An arginine juts from a strand of the target, a DUF1488 domain-containing protein from Betaproteobacteria, as the first of three in a row. Nearby lie a patch rich in alanine and proline, a loop carrying an aspartate, and a lysine on a helix. The design facing this site is a helical minibinder of 81 residues.

Target: MQIIFPKQSAIDPDTMGVAFPVEVDGVRRRVLISTEALEDHFGGDHNPDKKSVFEANRHIIEAKARQIIESGAQGDVLLRTAMF

Starting binder: SRRRTLLRYVAILREAARQGESAEALRRVVSEGLREAGVELTPRRLAFIERELRAARSDPERAEAARELITFLRFQAYLLN

Here is the predicted structure of the unmutated complex.
């Protein structure tokens, strides 16, 4: 299984979290990290710029997403606060 | 392709923002781009667009105008085929 994380990220207006891409065996998928996870685990509770909080911790967050994908998750990957 | 269609609108939006076009003109470009690319325009997405356009209008640094909208649209384009 080949997993690649392109460098894009964006605020997801539907959840108010941060969305970022992943490619799994060449298939484009979306990862979403909740505002709660950013606040609880990455210092986001005092920084309104959630994209900046995400980018400062991108490698840790991507590593979690990889772990979940490797365990067999399909479609969008939702990173909730309990997973950290 | 829907991806190429949306990316064309991103280019239009970036130029319109750089030229200081009205918030209404920018909103039209965003809305048309999402619609033509088949990307859903939910109420939360509309609220986000309106908020970002209001923030861009009051931002003294016009070069950053619409940056979050452009980032959002490029990400939506990335997800399209």
């Amino acid at each position: 299984m080949q997993i690649i994380f392109p460098k894009q990220s964006a605020i997801d207006p539907d959840t108010m979290g941060v969305a970022f891409p992943v490619e799994v065996d060449g298939v484009r998928r979306r990862v979403l990290i909740s505002t709660e996870a950013l606040e609880d685990h990455f210092g986001g509770d005092h920084n309104p710029d959630k994209k900046s909080v995400f980018e400062a911790n991108r490698h840790i967050i991507e590593a979690k997403a990889r772990q979940i994908i490797e365990s067999g998750a399909q479609g969008d990957v939702l990173l909730r606060t309990a997973m950290f | 392709s829907r991806r190429r269609t949306l990316l064309r609108y991103v280019a239009i939006l970036r130029e319109a923002a750089r030229q200081g076009e009205s918030a209404e003109a920018l909103r039209r470009v965003v809305s048309e781009g999402l619609r033509e690319a088949g990307v859903e325009l939910t109420p939360r997405r509309l609220a986000f667009i309106e908020r970002e356009l209001r923030a861009a209008r009051s931002d003294p640094e016009r070069a950053e105008a619409a940056r979050e909208l452009i980032t959002f649209l490029r990400f939506q384009a990335y997800l399209l085929n």

All structures and binding effects here are inferred by computation; none has been measured.

The binder's fourth helix supplies most of the starting interface, laying Phe75 and Tyr78 across the target's strands, while its third helix meets the target's loop at Pro13 and Asp14. Each step makes one or more substitutions in the incumbent, the best binder so far.

The first step, Glu68Asp/Tyr78His, is predicted to bind far more weakly. In the incumbent, Glu68 forms a salt bridge with the target's Lys51, and Tyr78 lies against the target's Pro6, Pro21, Glu23 and Arg28, hydrogen-bonding to Glu23. The variant has no reliably placed complex. Aspartate's shorter reach or histidine's smaller ring could be responsible, and neither is kept.

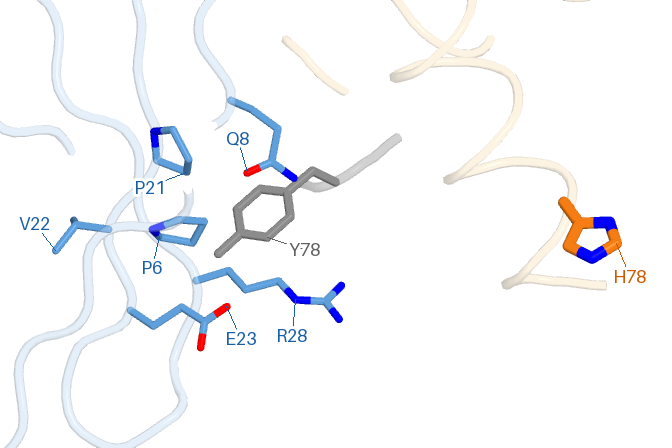
Tyr78His laid onto the earlier pose, with the old side chain gray, the new one orange, and target residues including Pro21, Glu23 and Arg28 blue. Only one of the repeated predictions is pictured each time, with dashes for its possible hydrogen bonds; the discussion ignores those that don't recur across predictions.

With Phe75Ile, computed binding goes down sharply. The phenylalanine ring spans the target's Ala10, Ala19, Phe20, Pro21 and Arg30, and no convincing binding mode emerges with isoleucine. In this background, the shorter, branched side chain may cover the patch poorly.

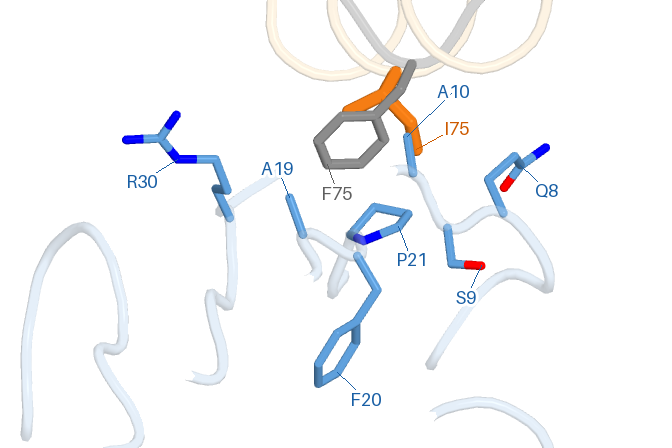
Phe75Ile among target residues including Ala10, Ala19, Phe20 and Pro21.

Phe75Tyr/Leu79Ile is predicted to be severely damaging, and the binder's placement becomes uncertain. Tyrosine brings a hydroxyl to a largely nonpolar patch, while isoleucine reshapes the side chain that rests on the target's Arg30. Either could disturb the fit. The starting design remains the incumbent.

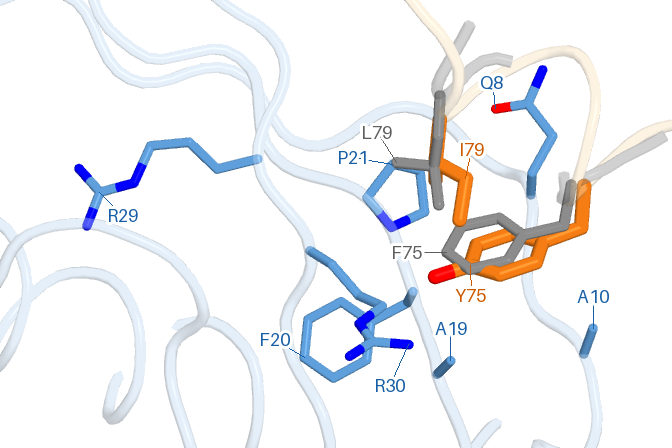
Phe75Tyr/Leu79Ile with target residues including Ala19, Pro21, Arg29 and Arg30.

Thr71Ser is predicted to bind more tightly. On the fourth helix, threonine sits against the target's Ala10, whereas serine hydrogen-bonds to the target's Lys51. The binder's Glu68 also settles against that lysine, and its Tyr78 gains contact with the target's Gln8. Dropping a methyl group may free the hydroxyl to find a partner. Ser71 is carried forward.

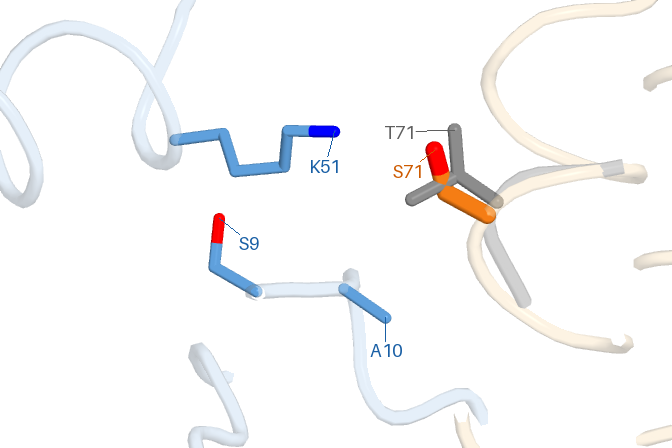
Thr71Ser beside the target's Ser9, Ala10 and Lys51.

Next comes Phe48Val/Asn81Asp, and computed binding falls a long way, with no dependable pose to inspect. The incumbent's Phe48, on the third helix, covers the target's Ile11 and Pro13, and its terminal Asn81 hydrogen-bonds to the target's Arg28. Valine may be too short to replace the ring, although this pair cannot separate the two effects. Both are dropped.

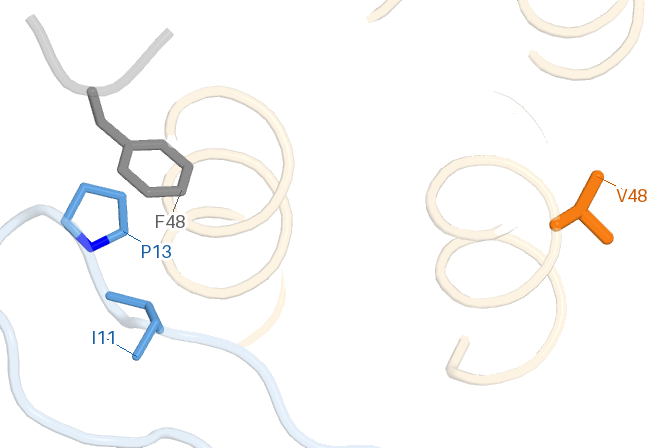
Phe48Val laid onto the earlier pose, near the target's Ile11 and Pro13.

Asn81Gln is predicted to be tolerated, with binding about unchanged. The hydrogen bond to the target's Arg28 disappears and glutamine finds no lasting partner, suggesting that this bond at the chain's end is worth little. A tie leaves the incumbent in place.

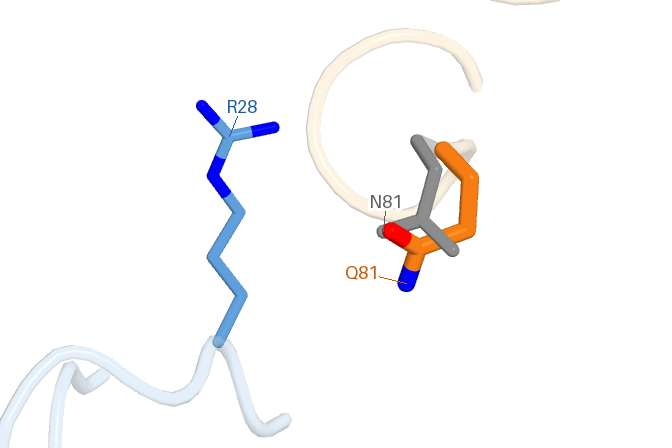
Asn81Gln with the target's Arg28.

Arg74Ser leaves computed binding essentially level. This fourth-helix arginine only grazes the target's Gln8, and serine makes no consistent contact, so there seems little to lose. Arg74 stays.

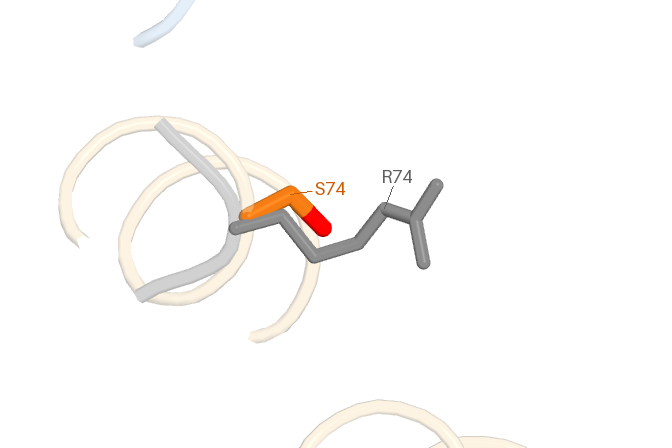
Arg74Ser, with no target residue near enough to be drawn.

The pair Arg44Ile/Leu80Tyr is predicted to bind much more weakly and is set aside. Arg44, on the third helix, lies along the target's Asp14 and hydrogen-bonds to its backbone. An isoleucine side chain cannot donate that bond and only skims the loop. The binder also loses Thr42's hydrogen bond to the same aspartate and Glu68's packing against the target's Lys51. Position 80 keeps its backbone hydrogen bond to the target's Arg28, so suspicion falls on position 44, though it is not tested alone.

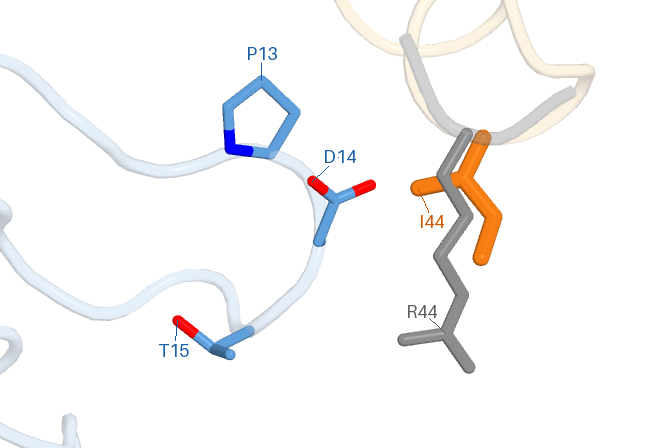
Arg44Ile next to the target's Pro13, Asp14 and Thr15.

For Phe72Leu, computed binding goes down steeply. Both side chains reach from the fourth helix to the target's Pro13, so the direct contact does not explain the loss. Elsewhere, the binder's Phe48 picks up the target's Met16, while the packing that Glu68 and Tyr78 gained with Ser71 disappears. The ring may help set how the helix sits, and it is retained.

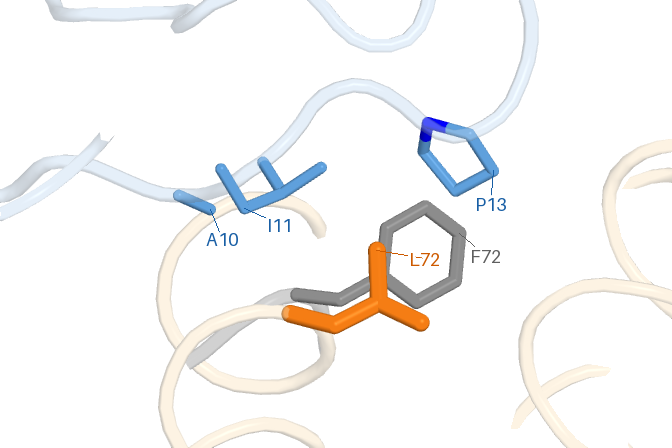
Phe72Leu with the target's Ala10, Ile11 and Pro13.

Arg45Gln/Arg74Asn is predicted to make little difference. On the third helix, Gln45 gives up arginine's salt bridge to the target's Asp14 but still rests on the target's Pro13, and Asn74 remains at the fringe of the target's Gln8. The bridge may be dispensable, or new packing of the binder's Thr42 against the aspartate may compensate. The incumbent holds.

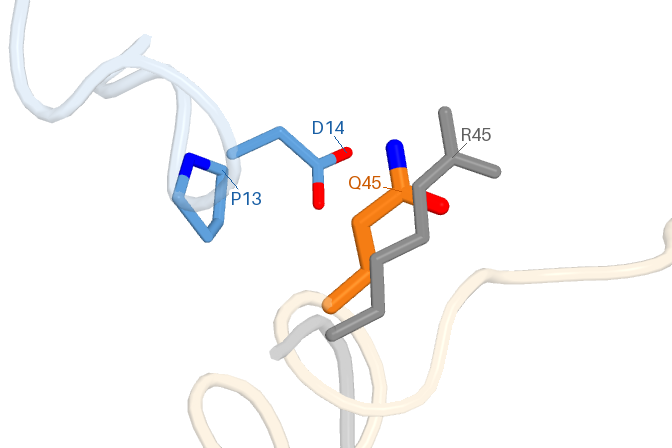
Arg45Gln beside the target's Pro13 and Asp14.

Arg3Glu/Tyr78Trp is predicted to be advantageous. On the first helix, Glu3 turns a close approach of like charges into a salt bridge with the target's Arg28. Trp78 loses tyrosine's hydrogen bond to the target's Glu23 and its contact with the target's Pro6, but lays a broader ring against the target's Gln8, Pro21, Glu23 and Arg28. The binder's Phe75 now reaches that glutamine too, and its Asn81 leans on the arginine as Leu80's backbone bond to it lapses. Charge pairing, ring size or both could account for the gain, and both substitutions enter the incumbent.

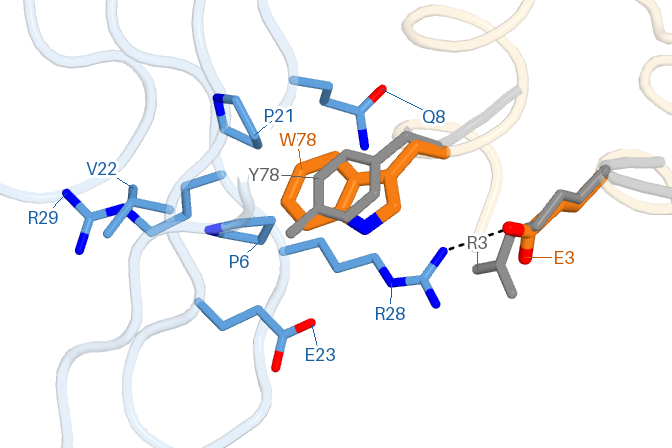
Arg3Glu/Tyr78Trp with target residues including Gln8, Pro21, Glu23 and Arg28.

Phe75Met is predicted to be highly damaging. The ring's spread over the target's strand patch gives way to a complex that cannot be placed with confidence. Methionine is hydrophobic but flexible, so shape probably matters here as well as greasiness. The incumbent is unchanged.

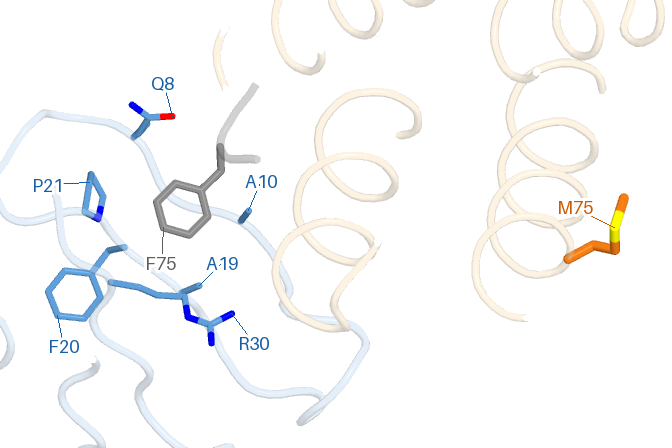
Phe75Met laid onto the earlier pose, among target residues including Ala10, Phe20 and Pro21.

With Phe48Gln, the design is predicted to bind far more weakly, and its pose is unresolved. A polar amide is presumably a poor stand-in for a ring against the target's nonpolar Ile11 and Pro13. This time the loss belongs to position 48 alone, and Phe48 stays.

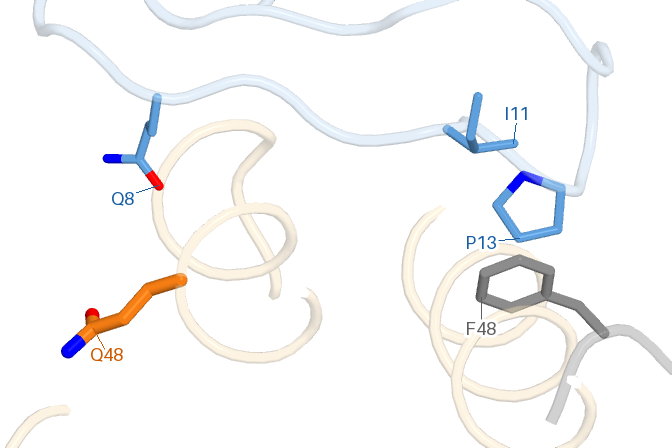
Phe48Gln laid onto the earlier pose, with the target's Gln8, Ile11 and Pro13.

Glu68Gln/Asn81Leu sends computed binding far down. Neutral Gln68 loses the salt bridge and merely brushes the target's Ile11, Asp49 and Lys51. The binder's Glu64 ends up near the target's like-charged Asp49, and its Phe75 loses touch with the target's Gln8. Leu81 rests on the target's Arg28 as asparagine does, so the missing charge is the likelier cause, though unproven. Neither substitution is adopted.

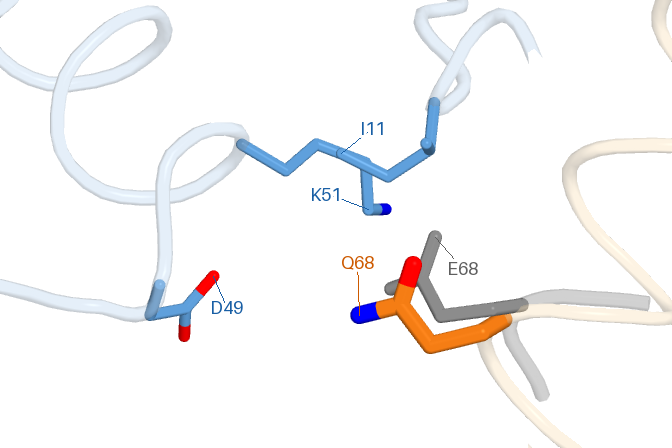
Glu68Gln near the target's Ile11, Asp49 and Lys51.

Arg45Gln/Trp78Glu is predicted to be very damaging, yields no trustworthy pose, and is discarded. The incumbent's Arg45 pairs with the target's Asp14, but Gln45 was tolerated in an earlier combination, which points toward position 78. There, glutamate removes a large ring from the target's Pro21 and would put a negative charge near the target's Glu23.

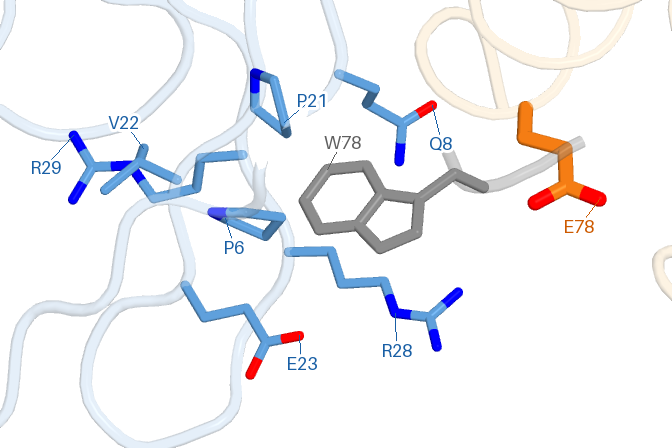
Trp78Glu laid onto the earlier pose, with target residues including Pro21, Glu23 and Arg28.

After Arg74Gln, computed binding is about the same. Glutamine, like arginine, makes only glancing contact with the target's Gln8, as fits a position at the rim. The incumbent keeps Arg74.

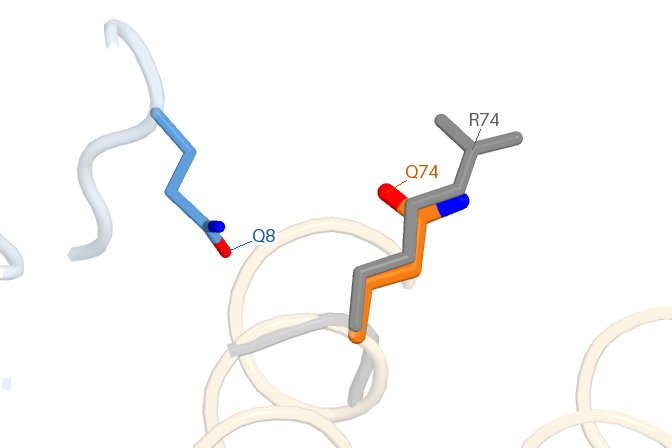
Arg74Gln with the target's Gln8.

Glu3Arg/Phe75Ile is predicted to bind more tightly, and becomes the incumbent. The restored Arg3 gives up the salt bridge and lies against the target's Arg28 despite their like charges. Ile75 keeps the target's Gln8, Ala19, Phe20 and Pro21, leaves its Ala10 and Arg30, and adds its Ser9. Around it, the binder's Ser71 meets the target's Ala10, Trp78 hydrogen-bonds to the backbone of the target's Arg29, and Leu79 also contacts that residue. The binder's Glu68 and Asn81 lose some packing.

This variant differs from the earlier Phe75Ile design only by Ser71 and Trp78, so one or both change how isoleucine fares, perhaps by letting the helix settle around a smaller side chain. How much of this step's gain comes from Ile75 and how much from Arg3 remains open.

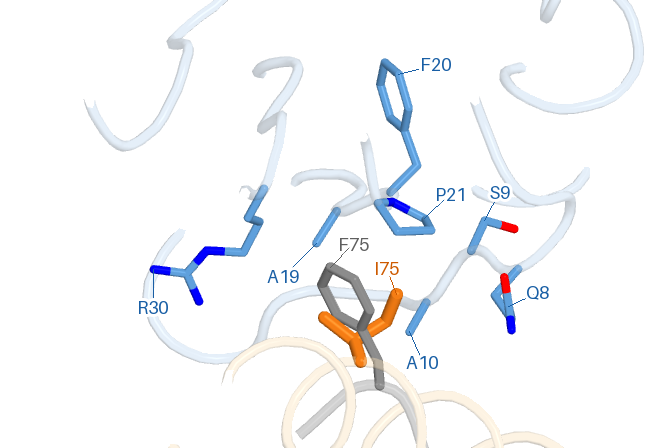
Phe75Ile with target residues including Gln8, Ser9, Ala19, Phe20 and Pro21.

That design is the best overall. It carries Thr71Ser/Phe75Ile/Tyr78Trp, with position 3 back where it began, and is predicted to bind far more tightly than the starting binder, through a confidently modelled interface.

Final binder: SRRRTLLRYVAILREAARQGESAEALRRVVSEGLREAGVELTPRRLAFIERELRAARSDPERAEAARELISFLRIQAWLLN

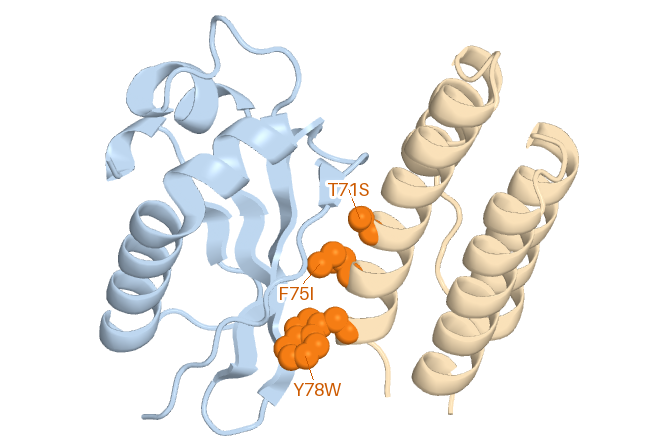
The whole final complex, with the target pale blue, the binder pale orange, and the Thr71Ser/Phe75Ile/Tyr78Trp side chains as orange spheres.

For this target, the predictions favor a helix that lays well-fitted nonpolar side chains across the strands. Binder position 78 suits a large aromatic ring, tryptophan in the best design, beside the target's Pro21, Glu23 and Arg28; pairs that put histidine or glutamate there fare badly. Position 75 wants a hydrophobic shape matched to its neighbors: phenylalanine, or isoleucine in the company of Ser71 and Trp78. Methionine is disfavored there, as is the pair containing tyrosine. Around the target's Pro13, the predictions favor phenylalanine at both 48 and 72 over the smaller or polar replacements tried.

At the polar edges, they favor the binder's Glu68 and Ser71 facing the target's Lys51, and its Arg44 bonding to the backbone of the target's Asp14, although the evidence at 68 and 44 comes from paired substitutions. Binder position 74 is permissive, 45 and 81 show some latitude, and position 3 need not complement the target's Arg28 in charge. Avoid stripping the rings from positions 48, 72 and 78, and avoid ruling out a side chain at 75 on the strength of a single background.